# Mutating an antibody Fv against a DUF433 protein

The target is a DUF433 domain-containing protein from Nitrospirota.

Target sequence: MSLNELRPDLLTLTAQGSIRIAETRITIESIIQGFRDGATPEEICQDFPALSLAQVYDVLAFYLTHQDAVESYLREQAQAAAGIRQELQVRHTTFLTNLRQRLTTRRSAAAPHA

Starting Fv, numbered sequentially along each chain: VH: QVELVQSGAEVKKPGESLKISCKGSGYDFSKSTIGWVRQAPGKGLEWMGIIFPGNSKIRYSPSFQGQVTISADKSISTAYLQWSSLKASDTAMYYCARMPSYSELIDEDYWGQGTLVTVSS VL: DIALTQPASVSGSPGQSITISCTGTSSGFNRDSYVSWYQQHPGKAPKLMIYEFTKRPSGVSNRFSGSKSGNTASLTISGLQAEDEADYYCSSSHLRRGKSVFGGGTKLTVL

In silico complex, binder last:
Amino acid sequence: MSLNELRPDLLTLTAQGSIRIAETRITIESIIQGFRDGATPEEICQDFPALSLAQVYDVLAFYLTHQDAVESYLREQAQAAAGIRQELQVRHTTFLTNLRQRLTTRRSAAAPHA
Amino acid sequence: QVELVQSGAEVKKPGESLKISCKGSGYDFSKSTIGWVRQAPGKGLEWMGIIFPGNSKIRYSPSFQGQVTISADKSISTAYLQWSSLKASDTAMYYCARMPSYSELIDEDYWGQGTLVTVSS
Amino acid sequence: DIALTQPASVSGSPGQSITISCTGTSSGFNRDSYVSWYQQHPGKAPKLMIYEFTKRPSGVSNRFSGSKSGNTASLTISGLQAEDEADYYCSSSHLRRGKSVFGGGTKLTVL
Repeated sequence: MSLNELRPDLLTLTAQGSIRIAETRITIESIIQGFRDGATPEEICQDFPALSLAQVYDVLAFYLTHQDAVESYLREQAQAAAGIRQELQVRHTTFLTNLRQRLTTRRSAAAPHA
Repeated sequence: QVELVQSGAEVKKPGESLKISCKGSGYDFSKSTIGWVRQAPGKGLEWMGIIFPGNSKIRYSPSFQGQVTISADKSISTAYLQWSSLKASDTAMYYCARMPSYSELIDEDYWGQGTLVTVSS
Repeated sequence: DIALTQPASVSGSPGQSITISCTGTSSGFNRDSYVSWYQQHPGKAPKLMIYEFTKRPSGVSNRFSGSKSGNTASLTISGLQAEDEADYYCSSSHLRRGKSVFGGGTKLTVL
């Protein structure tokens, strides 16, 4: 049972696996990150004018009630993003390693940002 | 089906006040976001501001903050754009539009037909 | 601090594909940024062609597609037709703080 099925009136799951708040394009991550950064529900509501204050409080209450499950979801979203960065970094490192090997015998042929 | 109908063209003098309207139908007005857009003759589109009628929040573009007032009346599904003192530089076409970028519920977009405001001496 | 840059004009012949670019600030588009594309014929209100970078509203031809790469959102029109001749605007909306901006517009001429 996914998180959105616990509160289908509050949470919507997209085809890409992102959890959005009700009918808006605002993600649950954005609300929870504001809360973790010490913002009040009123400050969060001010930052996201598409949400009512009641919705912000409802999302935060949901988070605190289902904190382990929501934290697991947040880790999954962060891991997907980190995997993309890691793949790009590997390709960049391979390019630089190949370039360095071709140039190592001269030592005077260093690229400024290779 | 979905429709935004704006009030008619206006011819005004500098210093006069004006309030133009945008009435929505065919959808839940309180769950939409309405933007106002200016287009001066022969020029591009400019966002003036947006209103979230469900919670009455308003966000103005910096160039229009303090220059106009945006409001809505949910009971009659109508958004408003208002000047307290018109200038000749306010001569333009004014559109209202549903803002797709703020709601997952919008499968279609509708613009009002426009309200031409002419301000001259 | 988003400003959007579009080419002033673009042209193509019937049947060709063309692409109109919309480039934001150097920081790129983030998770709270949403880009839409609008078509405007002379004397008419704008019409939404693409929302959320890539999605088409009901009633918009699949000849219109949107994409995103880094700082750039793109509108592609395939199978160019005479009625596609219009002005095209990108618009960026930011869910945080409710800011929106239009690009300067691109005039498409069908040769």

Every structure described here, and every gain, loss or neutral effect, is a computational estimate rather than a measurement.

Round 1. The variant with VL leucine 95 to glutamate is predicted to bind more weakly than the starting design, our first incumbent. A charge replaces a hydrophobic side chain in CDR-L3, but neither Fv can be placed reliably on the target, so contacts cannot explain the loss.

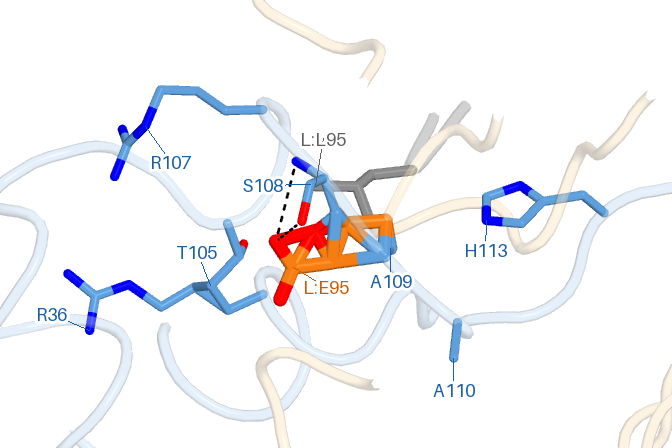
VL leucine 95 to glutamate is shown near target Arg36, Thr105 and Arg107, with the old binder overlaid on the new pose, the old side chain gray, the new orange and target residues blue. Here and below, any dashes link polar atoms that lie close in one sampled model; the text counts only contacts that most of the models share.

Round 2. VH serine 103 to methionine is classed as neutral for predicted affinity. The incumbent's placement is uncertain, whereas the variant hydrogen-bonds to target Arg25 through this CDR-H3 residue's backbone. That contact brings no evident advantage, and serine stays.

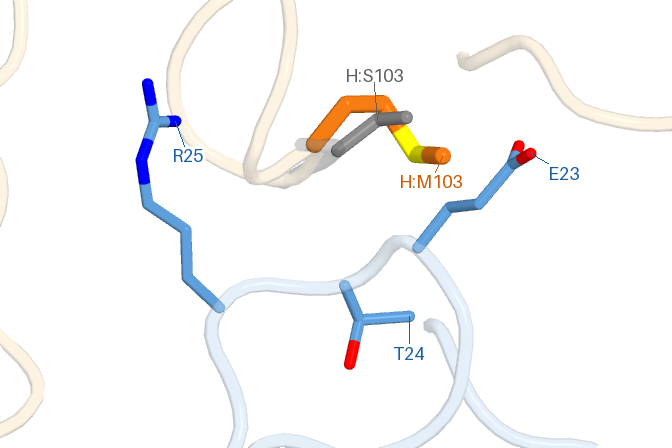
VH serine 103 to methionine appears beside target Glu23, Thr24 and Arg25.

Round 3. Here is the call for VH leucine 105 to proline: predicted binding is down. Proline restricts the backbone and removes an amide hydrogen, which might disturb CDR-H3, though neither design has a dependable pose to check.

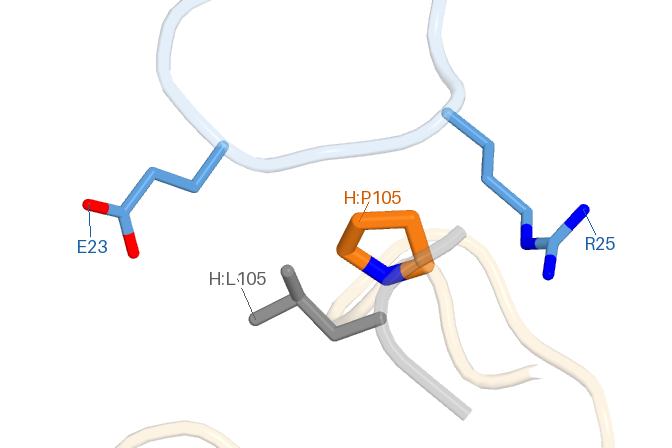
VH leucine 105 to proline is overlaid in the variant's pose, near target Glu23 and Arg25.

Round 4. Introducing VL aspartate 32 to arginine decreases computed affinity. This reverses a charge in CDR-L1, but the residue's partners are unresolved both before and after.

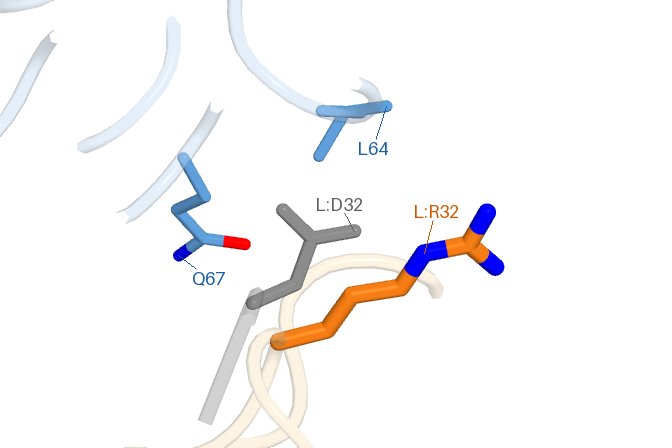
VL aspartate 32 to arginine is overlaid in the variant's pose, near target Leu64 and Gln67.

Round 5. All told, the VH arginine 59 to tyrosine variant is expected to bind more weakly. CDR-H2 trades a flexible cation for an aromatic ring. With both placements uncertain, a need for arginine's charge or reach is only a guess.

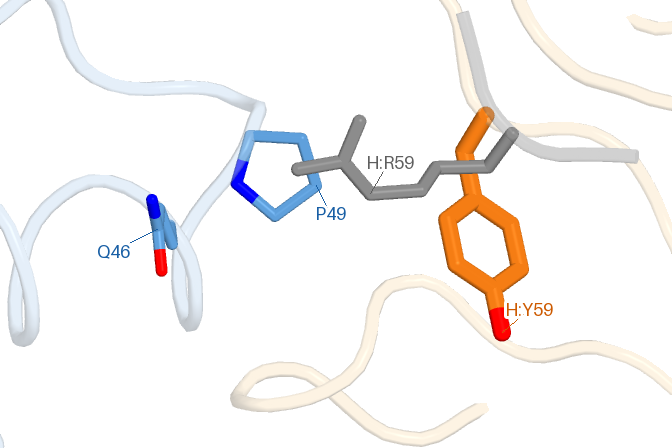
VH arginine 59 to tyrosine appears with target Gln46 and Pro49.

Round 6. The combination of VH phenylalanine 52 to tyrosine, VL tyrosine 34 to alanine and VL glutamate 52 to histidine is predicted to be affinity-reducing. CDR-H2 gains a hydroxyl, CDR-L1 loses a ring and CDR-L2 loses an acid. Neither design settles convincingly on the target, and no single mutation can be blamed.

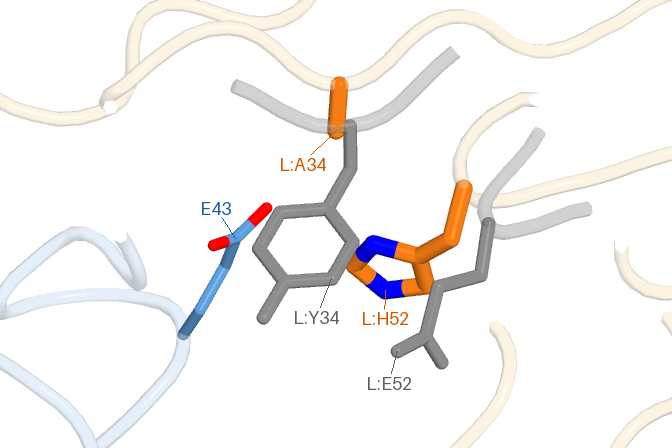
VL glutamate 52 to histidine and VL tyrosine 34 to alanine are overlaid in the variant's pose, with target Glu43.

Round 7. For VH arginine 59 to leucine, VH leucine 105 to tryptophan and VL tyrosine 51 to glutamine together, modelled binding is down. Both VH sites have fared poorly before, but the accompanying VL framework mutation and the lack of trustworthy contacts leave the cause open.

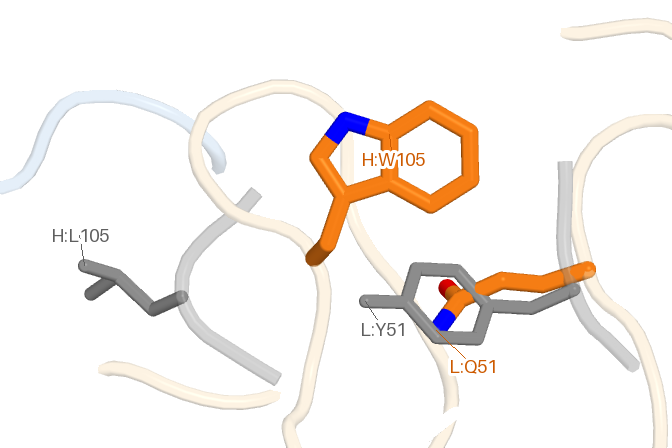
VH leucine 105 to tryptophan and VL tyrosine 51 to glutamine are overlaid in the variant's pose, with no target residue close enough to draw.

Round 8. Introducing VH serine 101 to glycine lowers predicted affinity. Glycine may loosen CDR-H3 and make it costlier to order, although neither complex is defined well enough to tell.

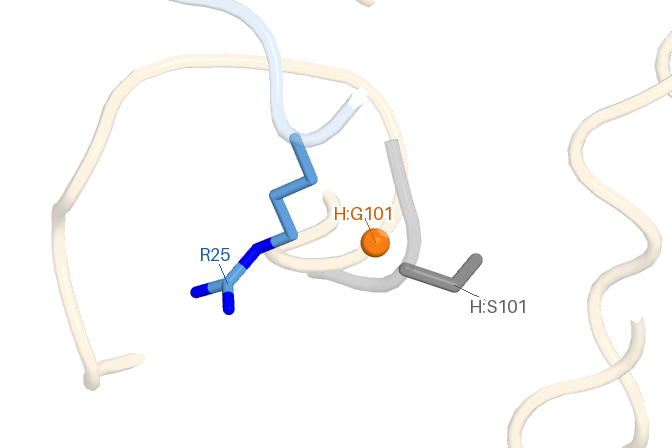
VH serine 101 to glycine is overlaid in the variant's pose, near target Arg25.

Round 9. The VH lysine 31 to glutamine variant is computed to bind more weakly. CDR-H1 loses a positive charge, with no reliable contacts in either design to show why that matters. The starting design remains the incumbent.

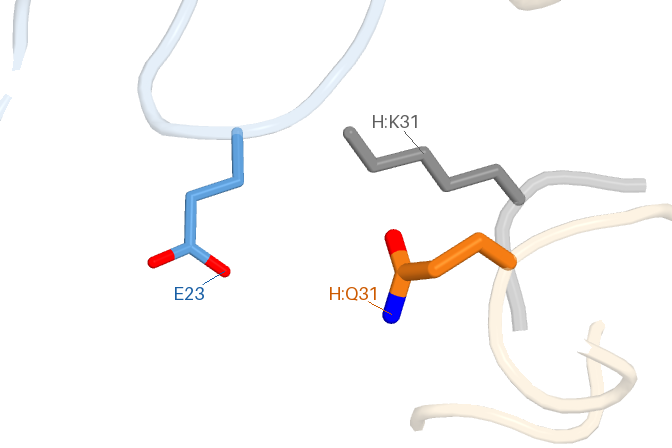
VH lysine 31 to glutamine is overlaid in the variant's pose, near target Glu23.

Round 10. VH glutamate 104 to threonine is predicted to be affinity-enhancing. A credible pose now emerges, in which VH Thr104 packs against target Glu23 and Arg25 and hydrogen-bonds to the Glu23 backbone through both its own backbone and its hydroxyl. The old glutamate may have been repelled by target Glu23, whereas a short, neutral side chain can approach this loop. The variant becomes the incumbent.

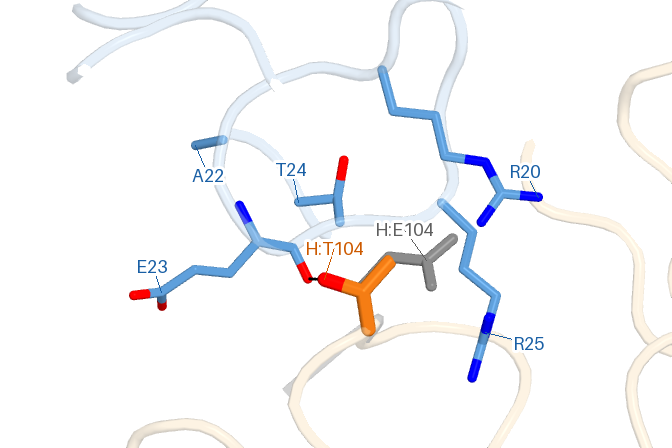
VH glutamate 104 to threonine appears with target Arg20 and Ala22 through Arg25.

Round 11. The call for VH tyrosine 102 to arginine, VL tyrosine 34 to tryptophan and VL glycine 98 to alanine is that predicted binding is sharply down. In the incumbent, VL Tyr34 lies against target Arg25 and hydrogen-bonds to its backbone and to target Arg20. VH Tyr102 grazes target Glu23 through Arg25 and Ala50, while VL Gly98 brushes target Pro49. The variant has no dependable pose. Losing the VL Tyr34 hydroxyl or adding a cation near target arginines could be responsible, but the effects cannot be separated.

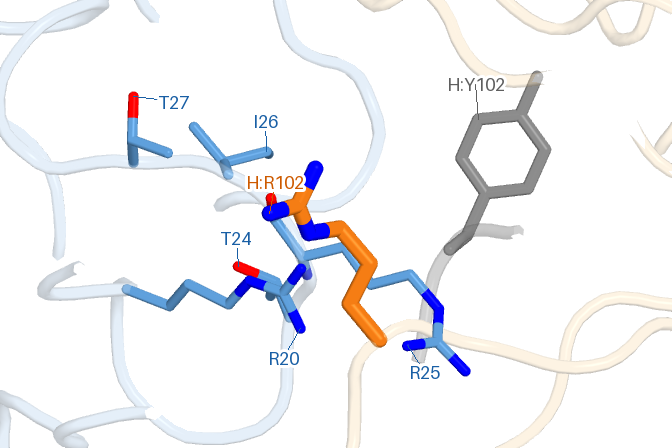
VH tyrosine 102 to arginine is overlaid in the incumbent's pose, near target Arg20 and Thr24 through Thr27.

Round 12. Introducing VL leucine 95 to isoleucine greatly decreases predicted affinity. Leucine rests against target Arg25 and Ile26, while the isoleucine variant cannot be placed with confidence. The side chains are isomers, so shape probably matters here as well as hydrophobicity. The incumbent stands.

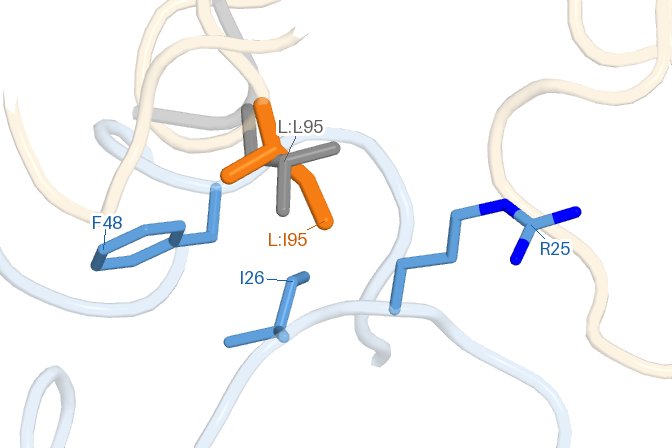
VL leucine 95 to isoleucine is overlaid in the incumbent's pose, near target Arg25, Ile26 and Phe48.

Round 13. Overall, the VL arginine 97 to glycine variant is predicted to bind more strongly. Both residues make a backbone-to-backbone hydrogen bond with target Asp47, at the end of a helix, so that bond needs no side chain. Elsewhere, VH Lys57 loses its hydrogen bond to the target Leu51 backbone. These contacts do not explain the gain, though glycine may ease the turn of CDR-L3. The mutation is carried forward.

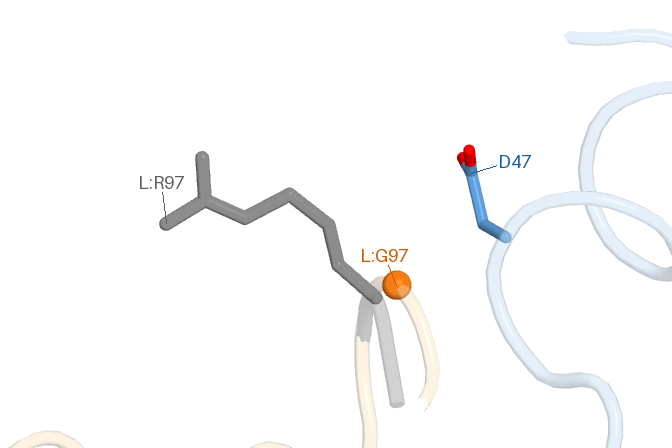
VL arginine 97 to glycine appears beside target Asp47.

Round 14. The mutant combining VH methionine 99 to glutamate, VH serine 101 to glutamate and VL leucine 95 to valine is computed to be affinity-enhancing. VH Met99 has no consistent partner, but its replacement forms a salt bridge with target Arg25. VH residue 101 gives up a backbone hydrogen bond to that arginine and only skims target Glu23. VL Val95 preserves leucine's packing against target Arg25, Ile26 and Phe48. Since valine is also beta-branched, branching alone seems unlikely to explain the isoleucine result.

Elsewhere, VH Lys57 regains its bond to target Leu51, and VH Tyr102 settles against target Arg20. VH Arg59 loses a hydrogen bond to target Gln46, and the VH Pro100 and Ser103 backbones lose theirs to target Arg25. The salt bridge plausibly helps, but no variant isolates it. All three mutations enter the incumbent.

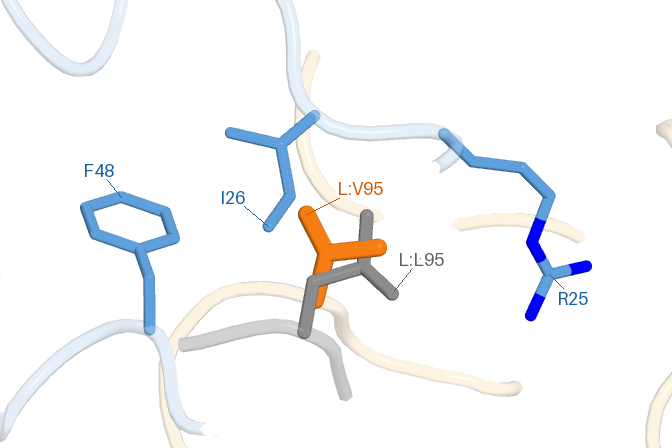
VL leucine 95 to valine appears with target Arg25, Ile26 and Phe48.

Round 15. Here is the call for VL arginine 31 to glutamate: expected binding is down. Arginine lies against Glu29 in a target helix, whereas glutamate keeps no lasting contact, perhaps because the two acids repel. Target Arg25 also switches its salt bridge from VH Glu99 to VL Glu52, and VH Tyr102 loses its packing against target Arg20. The incumbent is retained.

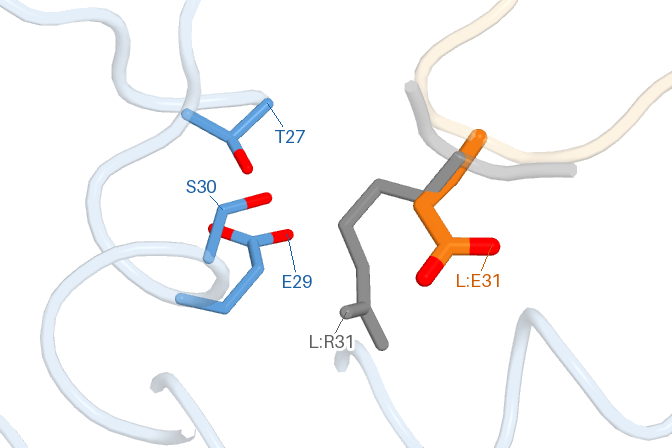
VL arginine 31 to glutamate appears with target Thr27, Glu29 and Ser30.

The best design is the round 14 variant, carrying VH Glu99, Glu101 and Thr104 with VL Val95 and Gly97. Its predicted binding is far better than the starting design's, and its interface is modelled with moderate confidence.

Final sequence: VH: QVELVQSGAEVKKPGESLKISCKGSGYDFSKSTIGWVRQAPGKGLEWMGIIFPGNSKIRYSPSFQGQVTISADKSISTAYLQWSSLKASDTAMYYCAREPEYSTLIDEDYWGQGTLVTVSS VL: DIALTQPASVSGSPGQSITISCTGTSSGFNRDSYVSWYQQHPGKAPKLMIYEFTKRPSGVSNRFSGSKSGNTASLTISGLQAEDEADYYCSSSHVRGGKSVFGGGTKLTVL

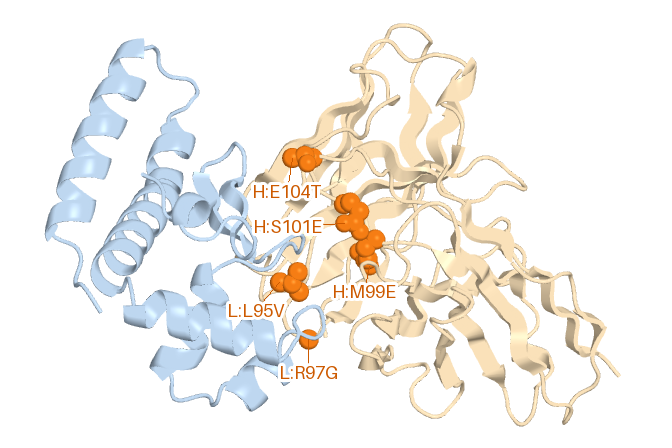
The whole final complex shows the target in pale blue and the binder in pale orange, with side chains that differ from the start as orange spheres.

The predictions favor acids and tyrosines around the target's Arg20 strand and Arg25 loop. VH Glu99 pairs with target Arg25 and VL Glu52 with target Arg20, although VL Lys55 leaves a like charge near the latter. VH Tyr102 and VL Tyr34 supply both ring packing and hydrogen bonds to the loop's backbone. VH position 104 does better with threonine than glutamate, even though it is not among the final design's main contacts.

Around target Cys45 through Leu51, the models favor hydrophobic packing and donors that reach the backbone. VH Phe52 covers target Pro49 and Ala50, while VH Asn55, Lys57 and Arg59 hydrogen-bond to the main chain. VL Val95 and Arg96 meet target Phe48, and glycine suits VL position 97, which bonds through its backbone. At the helix bearing target Glu29 and Ser30, the models favor keeping basic VL Arg31 and hydrogen-bonding VL Asp32.

The predictions argue against reversing either of those CDR-L1 charges and against glutamate or isoleucine at VL position 95. They also disfavor VH Gln31, Tyr59, Gly101 and Pro105, though these are tried only in the poorly placed starting design. Replacing the two interface tyrosines looks risky too, on evidence from combined mutations alone.